Student: The target is a YdhG-like domain-containing protein from Micrococcales: MTSTVDLYLDNLPDPWSRHTAEAVIIMIRESGALGEFIKWGSPYFSVNGRAVVKIHAAHDWIDVFFYRGSELRDPNELLGSEGKSSMRRVQIFRDQSVPDGVQDLIHQAIVHAERSGHSRDHE

The starting design is a 66-residue minibinder: SEEDEEKMFDLFMKYAYKLKGLPNKIRDKNTELLLKFFNDNVDSYKTVADFAAAAKKFYDKLIAQA

Predicted structure:
């Protein structure tokens, strides 16, 4: 079964970008059952209607954005932004593979979103 | 709020998408400038609408320089 995210991967023209984005998406899919969407030409992934992770393909790197990245444990110091928002990213440059620890960040992000999205918050 | 930050980040992604068609290095540079604008200004405006107006002006300036 082909998703819109799978079509996005097929349409990335650069083999490195396609391979790297695919590796991250596999990690996401292995970590939980997330909603998968394309918005503004890039995939994002949600839990209970809450955005968790977004992938953006630049020419010279891949961004893995974590919407609540400021809340994640990051022992490998992969999250590079210290901005005013909760948004953080892992930036994977063209001469790199996906760094160790990205899957753990994804797992943490999904767990946090699942807790926040339970139905008791809707009453 | 978390919802407001998500909407503001979505505006960043919207404008990053609109850079499609620029040469690769210029597109990457301007994408980073847009992300910097978001990171610097997420709490600079009272409403998402005010942020959106400022983001549009910033984007228009970037495009005028290209």
């Amino acid at each position: 079964m082909t998703s819109t995210v799978d079509l996005y991967l097929d349409n990335l023209p650069d083999p490195w970008s396609r391979h790297t984005a695919e590796a991250v998406i596999i990690m996401i899919r292995e970590s939980g059952a997330l909603g998968e969407f394309i918005k503004w030409g890039s995939p994002y992934f949600s839990v209970n209607g809450r955005a968790v992770v977004k992938i953006h393909a630049a020419h010279d790197w891949i961004d893995v954005f974590f919407y609540r990245g400021s809340e994640l444990r990051d022992p490998n110091e992969l999250l590079g932004s210290e901005g005013k928002s909760s948004m953080r990213r892992v930036q994977i440059f063209r001469d790199q593979s996906v760094p160790d620890g990205v899957q753990d960040l994804i797992h943490q992000a999904i767990v946090h979103a699942e807790r926040s999205g339970h139905s008791r918050d809707h009453e | 709020s978390e919802e407001d930050e998500e909407k503001m980040f979505d505006l960043f992604m919207k404008y990053a998408y609109k850079l499609k068609g620029l040469p690769n290095k210029i597109r990457d540079k301007n994408t980073e400038l847009l992300l910097k604008f978001f990171n610097d200004n997420v709490d600079s405006y009272k409403t998402v609408a005010d942020f959106a107006a400022a983001a549009k002006k910033f984007y228009d300036k970037l495009i005028a320089q290209a």

Where do they meet?

Tutor: On a set of target strands and their neighbouring loops. All structures and binding effects here are computed, with no experimental measurement. The binder's first helix runs from target Arg50 and Arg68 across Tyr67, Phe65 and Met87 to Trp40. Its second helix meets His59, Trp61 and Arg89, and the following loop lies against Lys84 and Ser85. Substitutions always refer to the binder, and each mutant is built on and compared with the incumbent, the best design so far.

Student: What would you expect Glu2Phe/Asp28Glu/Glu32Lys/Asn39Asp to do to binding?

Tutor: Probably weaken it, so the start remains the incumbent. Phe2 cannot form Glu2's salt bridges to target Arg50 and Arg68, and Lys32 gives up the one to Arg89. Losing those charge pairs may outweigh Glu28's added backbone hydrogen bond to target Asp60.

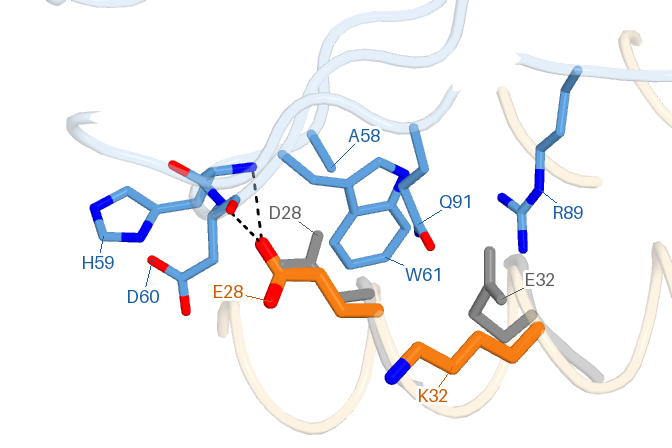
Asp28Glu and Glu32Lys near target His59, Asp60, Trp61 and Arg89, with old side chains gray, new ones orange and target residues blue. Here and below, any dashes link polar atoms that lie close in one sampled model; only those that persist from model to model count as bonds in the text.

Student: Should Lys14Gln/Asp43Gln be avoided?

Tutor: Not necessarily; it is predicted to be neutral, and the incumbent stays. Gln14 still rests on target Trp40, while Gln43 trades a salt bridge with target Lys84 for a hydrogen bond to its backbone.

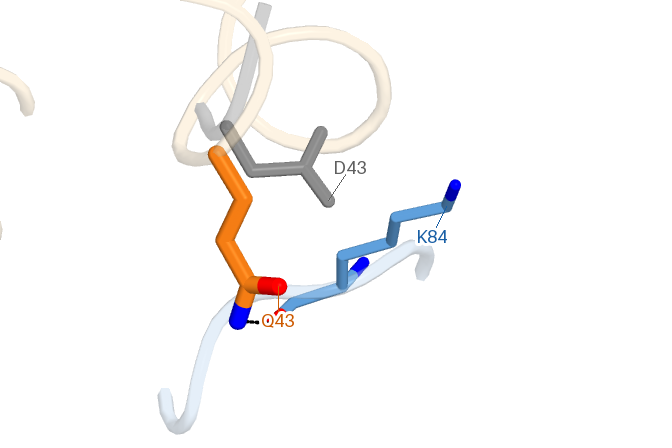
Asp43Gln beside target Lys84.

Student: Suppose we introduce Phe9Tyr/Glu32Gln. What happens?

Tutor: Predicted binding decreases, and we drop the mutant. Binder Phe9 nestles among target Phe65, Tyr67 and Met87, whereas Tyr9 keeps only Met87, perhaps because its hydroxyl suits that greasy patch poorly. Neutral Gln32 also forfeits the salt bridge to target Arg89, so either could be responsible.

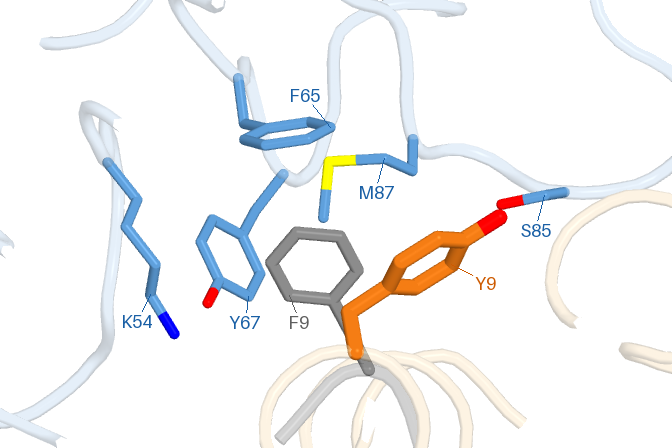
Phe9Tyr with target Phe65, Tyr67 and Met87.

Student: Would Phe58Leu/Asp60Glu destabilise the complex?

Tutor: No, the complex is likely stabilised, and this becomes the incumbent. Both positions lie in the binder's third helix, without lasting target contact before or after. A backbone hydrogen bond appears between binder Asn39 and target Lys84, but any link to the substitutions must be indirect.

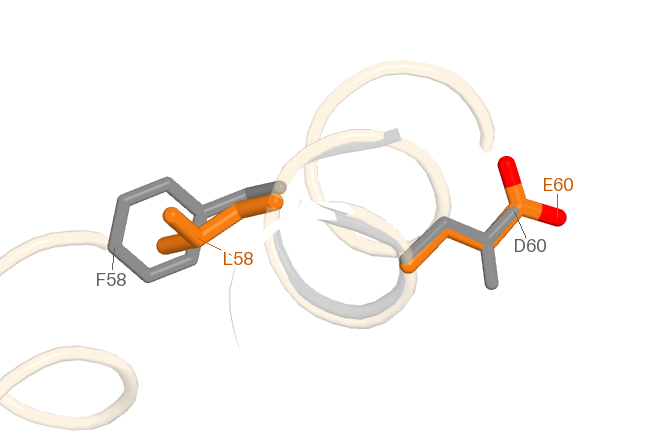
Phe58Leu and Asp60Glu, with no target residue near enough to draw.

Student: How does Phe9Ser/Met13Asn/Lys14Ile/Phe38Tyr look?

Tutor: Very poor: predicted binding deteriorates sharply, with no reliable placement of the binder, so it is discarded. Small polar groups replace Phe9 and Met13, which covered the target from Phe65 to Trp40. That plausibly strips away nonpolar surface, though the four changes cannot be separated.

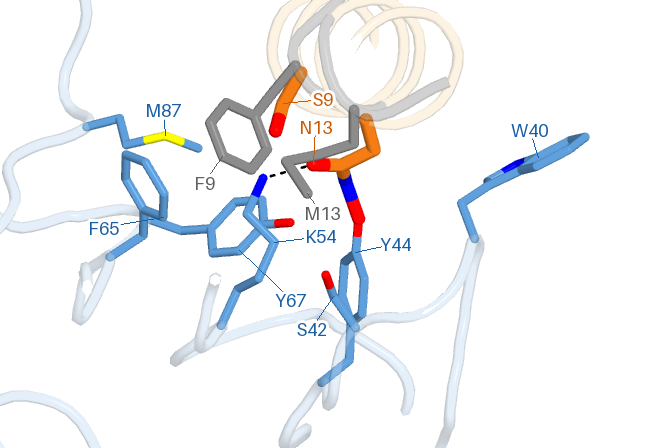
Met13Asn and Phe9Ser with target Trp40, Lys54, Phe65 and Tyr67.

Student: What would Glu2Arg/Met13Ile/Arg27His/Asp28Tyr do?

Tutor: Probably little to binding, and the incumbent holds. Arg2 faces target Arg68 with a like charge, and Ile13 no longer reaches His56. Tyr28 loses the backbone hydrogen bond to target His59 but lies against Trp61 and Phe93, with His27 joining it on Trp61. The new aromatic packing may offset the losses.

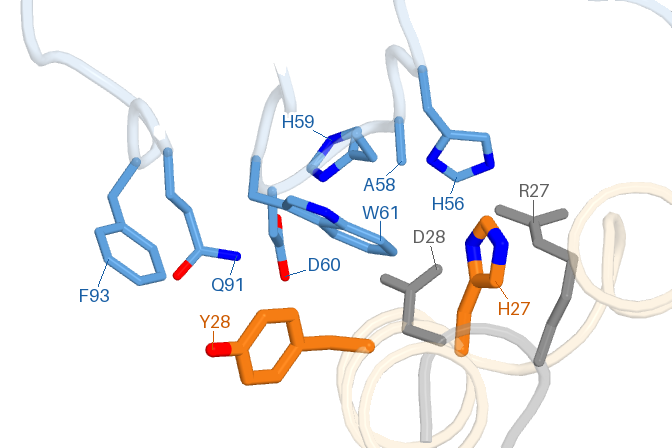
Asp28Tyr and Arg27His near target His59, Trp61 and Phe93.

Student: Should we avoid Glu6Asp/Phe38Tyr?

Tutor: No, it boosts predicted binding and takes over as incumbent. Like Glu6, the shorter Asp6 touches target Tyr67 and pairs with Arg68. Tyr38 leaves target Met87 but hydrogen-bonds to Ser85, and binder Asn39 settles against Gly83. A better fit along that loop may help, though neither substitution is tested alone.

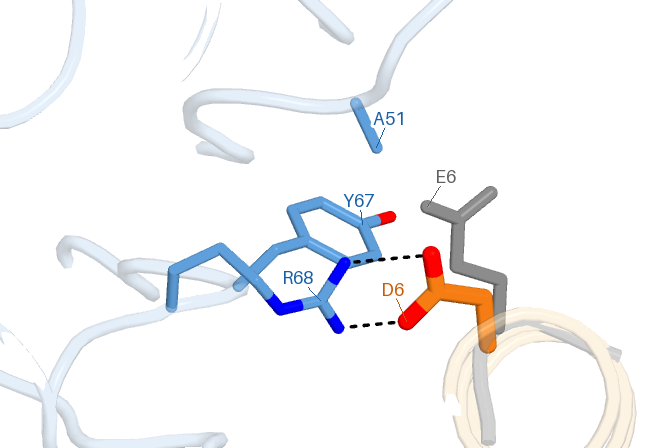
Glu6Asp beside target Tyr67 and Arg68.

Student: What happens with Glu2Met/Asp10Ser/Asp28Pro/Asn39Gly?

Tutor: Predicted binding falls steeply and no trustworthy pose emerges, so we set it aside. Met2 has no charge to offer target Arg68. Proline at 28 and glycine at 39 could also unsettle the second helix, where Asp28 and Asn39 hydrogen-bonded to the backbone of target His59 and Lys84.

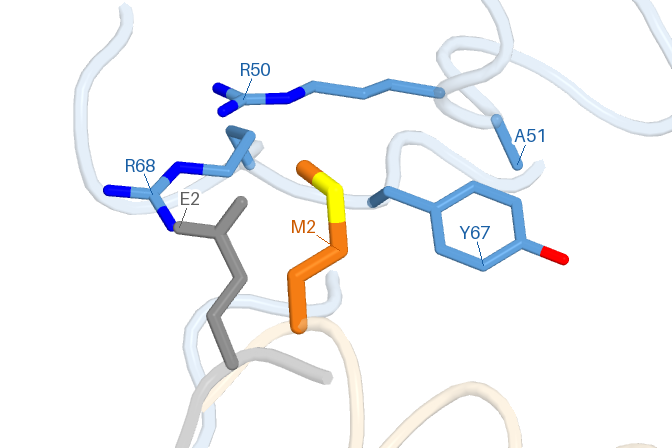
Glu2Met near target Arg50, Tyr67 and Arg68.

Student: Would you expect Glu2Met/Phe9Asn to destabilise the complex?

Tutor: Yes, it is likely destabilised, and the incumbent stands. Met2 touches target Arg68 without the salt bridge, while Asn9 retains Tyr67 but loses Phe65 and Met87. A small amide seems a poor replacement for the ring.

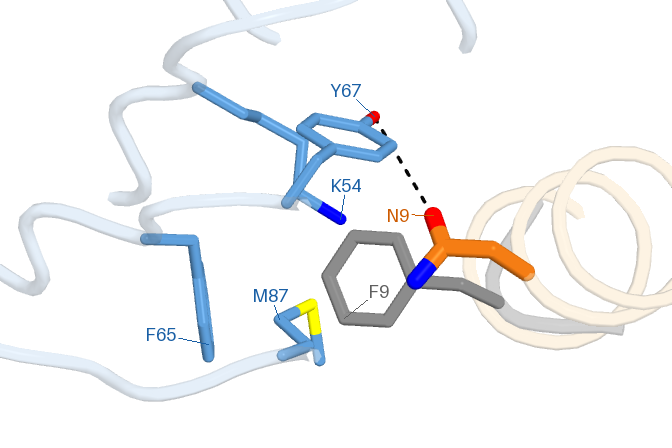
Phe9Asn with target Phe65, Tyr67 and Met87.

Student: How does Glu5Lys/Phe9Leu/Asp28Thr/Asp43Glu look for binding?

Tutor: Much worse in the prediction, and it is not kept. The binder shifts: Lys5 leaves target Ser85 and Ser86, Leu9 misses Phe65, and Glu43 lets go of Lys84. Thr28 hydrogen-bonds to target Gln91 instead of His59. With so much moving, no single cause stands out.

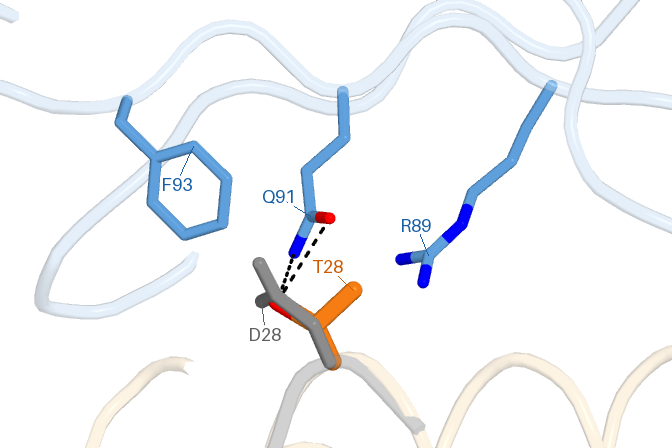
Asp28Thr near target Arg89, Gln91 and Phe93, with the old binder overlaid on the new pose.

Student: What would you expect from Tyr17Phe/Glu32Asp?

Tutor: Probably no change in binding, so the incumbent continues. Phe17 covers target Trp40 and Gly41 as tyrosine did, suggesting the hydroxyl is dispensable. Asp32 preserves the salt bridge to target Arg89, which Lys32 and Gln32 lacked, so charge may matter more than length there.

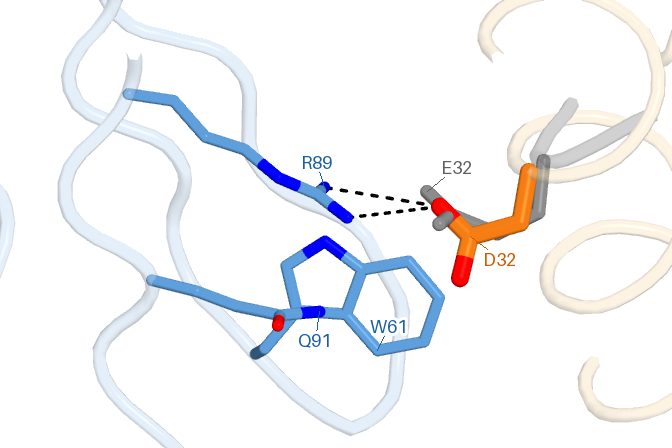
Glu32Asp with target Trp61, Arg89 and Gln91.

Student: Should Glu5Arg/Asn39Phe be avoided?

Tutor: Yes, predicted binding drops heavily, and we leave it behind. Arg5 loses the hydrogen bond to the backbone of target Ser86. Phe39 meets target Ser81 and Met87 but gives up the backbone bond to Lys84, and binder Val42 comes off Lys84 and Ser85. The hold on that loop appears disrupted.

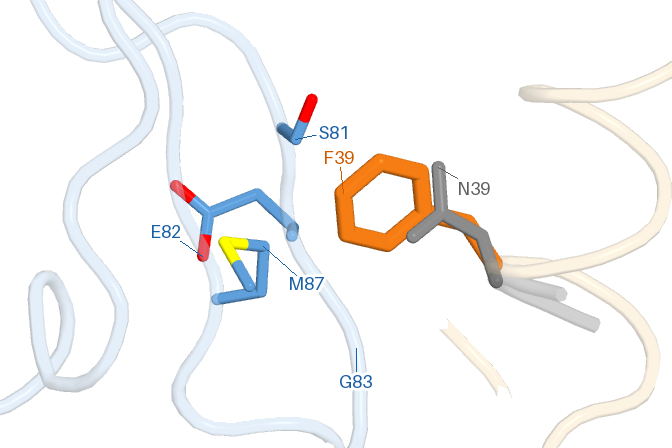
Asn39Phe near target Ser81, Gly83 and Met87.

Student: And if we introduce Phe9Glu/Asp28Glu?

Tutor: Predicted binding decreases greatly, so the incumbent remains. Glu9 puts a charge into a largely nonpolar patch and loses target Phe65. Glu28 keeps only Trp61, without the hydrogen bond to His59. The earlier Glu28 mutant kept that bond, so extra length alone need not break it.

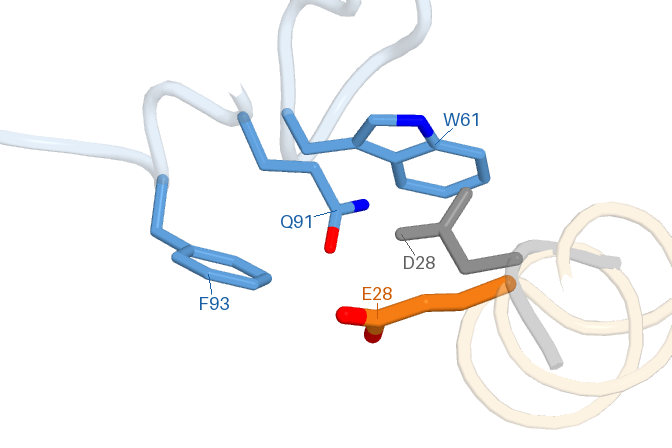
Asp28Glu near target Trp61, Gln91 and Phe93, with the old binder overlaid on the new pose.

Student: Would Met8Lys/Tyr15His/Asn24Pro/Tyr38Phe destabilise the complex?

Tutor: No, it is likely stabilised, giving a new incumbent. Positions 8 and 15 stay clear of the target. Pro24 rests on target His59 without asparagine's hydrogen bond, and proline often suits the start of a helix. Phe38 exchanges the hydrogen bond to target Ser85 for renewed packing on Met87. These contacts do not clearly explain the gain, and both rings at 38 have now appeared in improved designs.

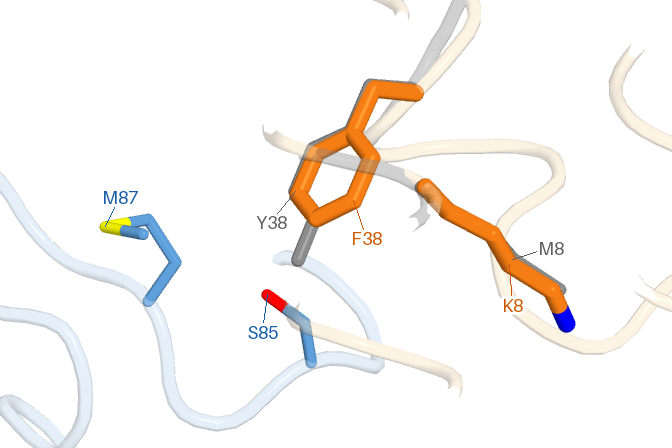
Tyr38Phe and Met8Lys, with target Ser85 and Met87.

Student: How does Met13Gly/Asp43Glu look?

Tutor: Unremarkable, with predicted binding about unchanged and the incumbent retained. Met13 lay on target Trp40, Lys54 and His56, while glycine only grazes the first two, so that packing seems less important than it looks. Glu43 touches target Lys84 as aspartate did.

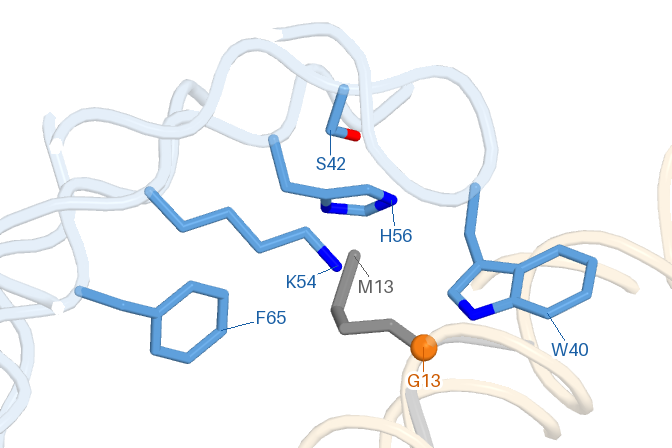
Met13Gly near target Trp40, Lys54 and His56.

Student: What might Asp10Ser/Lys14Asp do?

Tutor: Probably nothing much to binding, and it is not adopted. Ser10 loses the hydrogen bond to target Trp40, but Asp14 supplies one from the next helical turn, which may compensate.

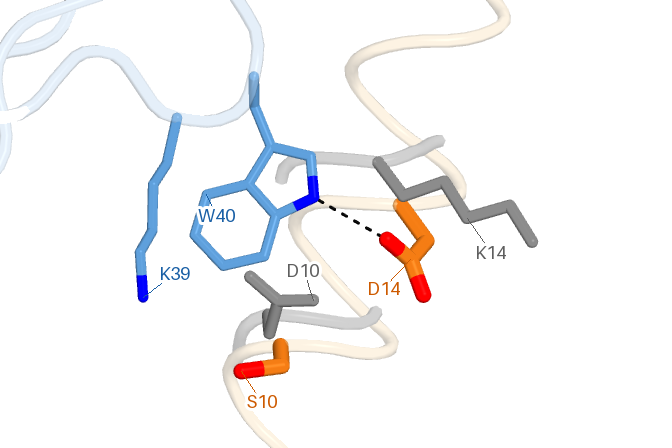
Asp10Ser and Lys14Asp beside target Lys39 and Trp40.

Student: Is Met13Ser/Val42Ile one to avoid?

Tutor: Not necessarily; it is neutral in the prediction, leaving the incumbent in place. Ser13 touches target Trp40 and hydrogen-bonds to Lys54, and Ile42 matches valine's contacts with Lys84 and Ser85. This tolerance at 13 hints that the earlier Asn13 mutant suffered mainly from its other substitutions.

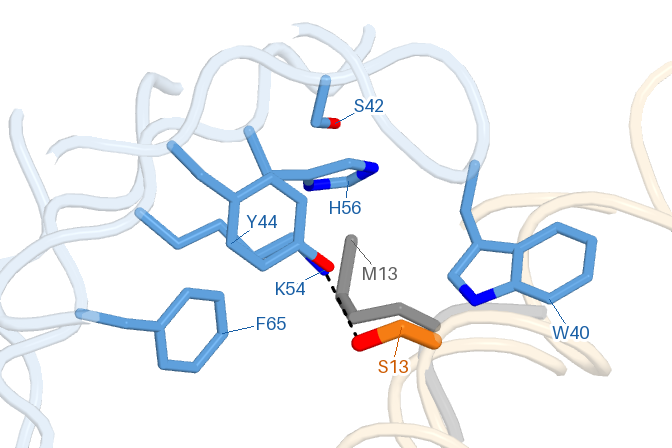
Met13Ser near target Trp40, Lys54 and His56.

Student: What happens to binding with Glu2Val/Asp28Ser/Phe38Leu/Asp43Ala?

Tutor: It is predicted to fall sharply, without a dependable pose, and the mutant is dropped. The changes remove the acid facing target Arg50 and Arg68, alter the residue bonded to His59, and shrink those against Met87 and Lys84. The losses may simply accumulate.

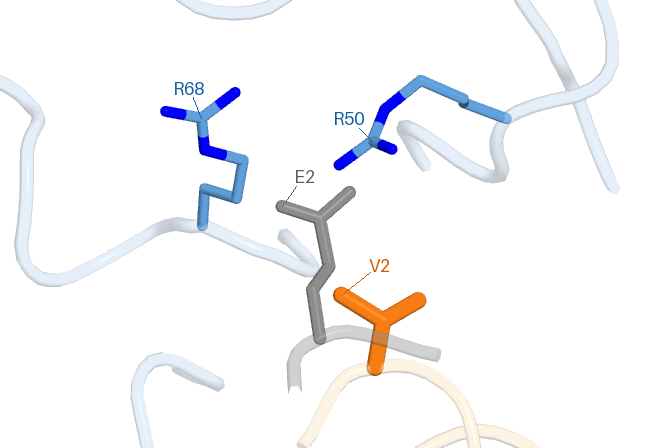
Glu2Val beside target Arg50 and Arg68.

Student: Which design comes out best?

Tutor: The one carrying Glu6Asp/Met8Lys/Tyr15His/Asn24Pro/Phe58Leu/Asp60Glu, with position 38 back to phenylalanine. It has a confidently modelled interface and is predicted to bind far better than the start: SEEDEDKKFDLFMKHAYKLKGLPPKIRDKNTELLLKFFNDNVDSYKTVADFAAAAKKLYEKLIAQA

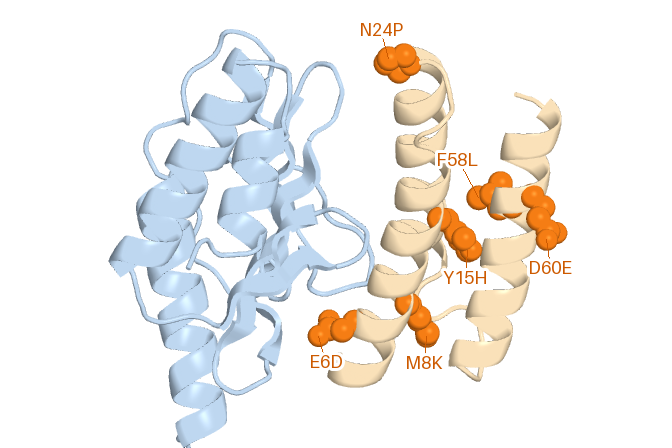
The final complex, with the target pale blue, the binder pale orange and side chains that differ from the start as orange spheres.

Student: So what does this target want from a binder?

Tutor: The predictions favor phenylalanine at binder position 9, against target Phe65, Tyr67 and Met87. Every mutant replacing it fares worse, although each carries other changes. They also favor an aromatic ring at 38 near target Ser85, and acids at 2, 6 and 32 facing target Arg50, Arg68 and Arg89, though one mutant tolerates Arg2. Binder Glu5 and Asn39 suit the target's Lys84 to Ser86 loop, and Asp28 suits His59 and Trp61, with tyrosine a possible alternative.

Binder positions 10, 13, 14 and 43 appear more forgiving, and conservative swaps pass at 17 and 42. Positions away from the interface are worth exploring too. The predictions argue against losing the ring at 9, removing the acid at 32, putting a positive charge at 5, or disturbing several of these contacts at once.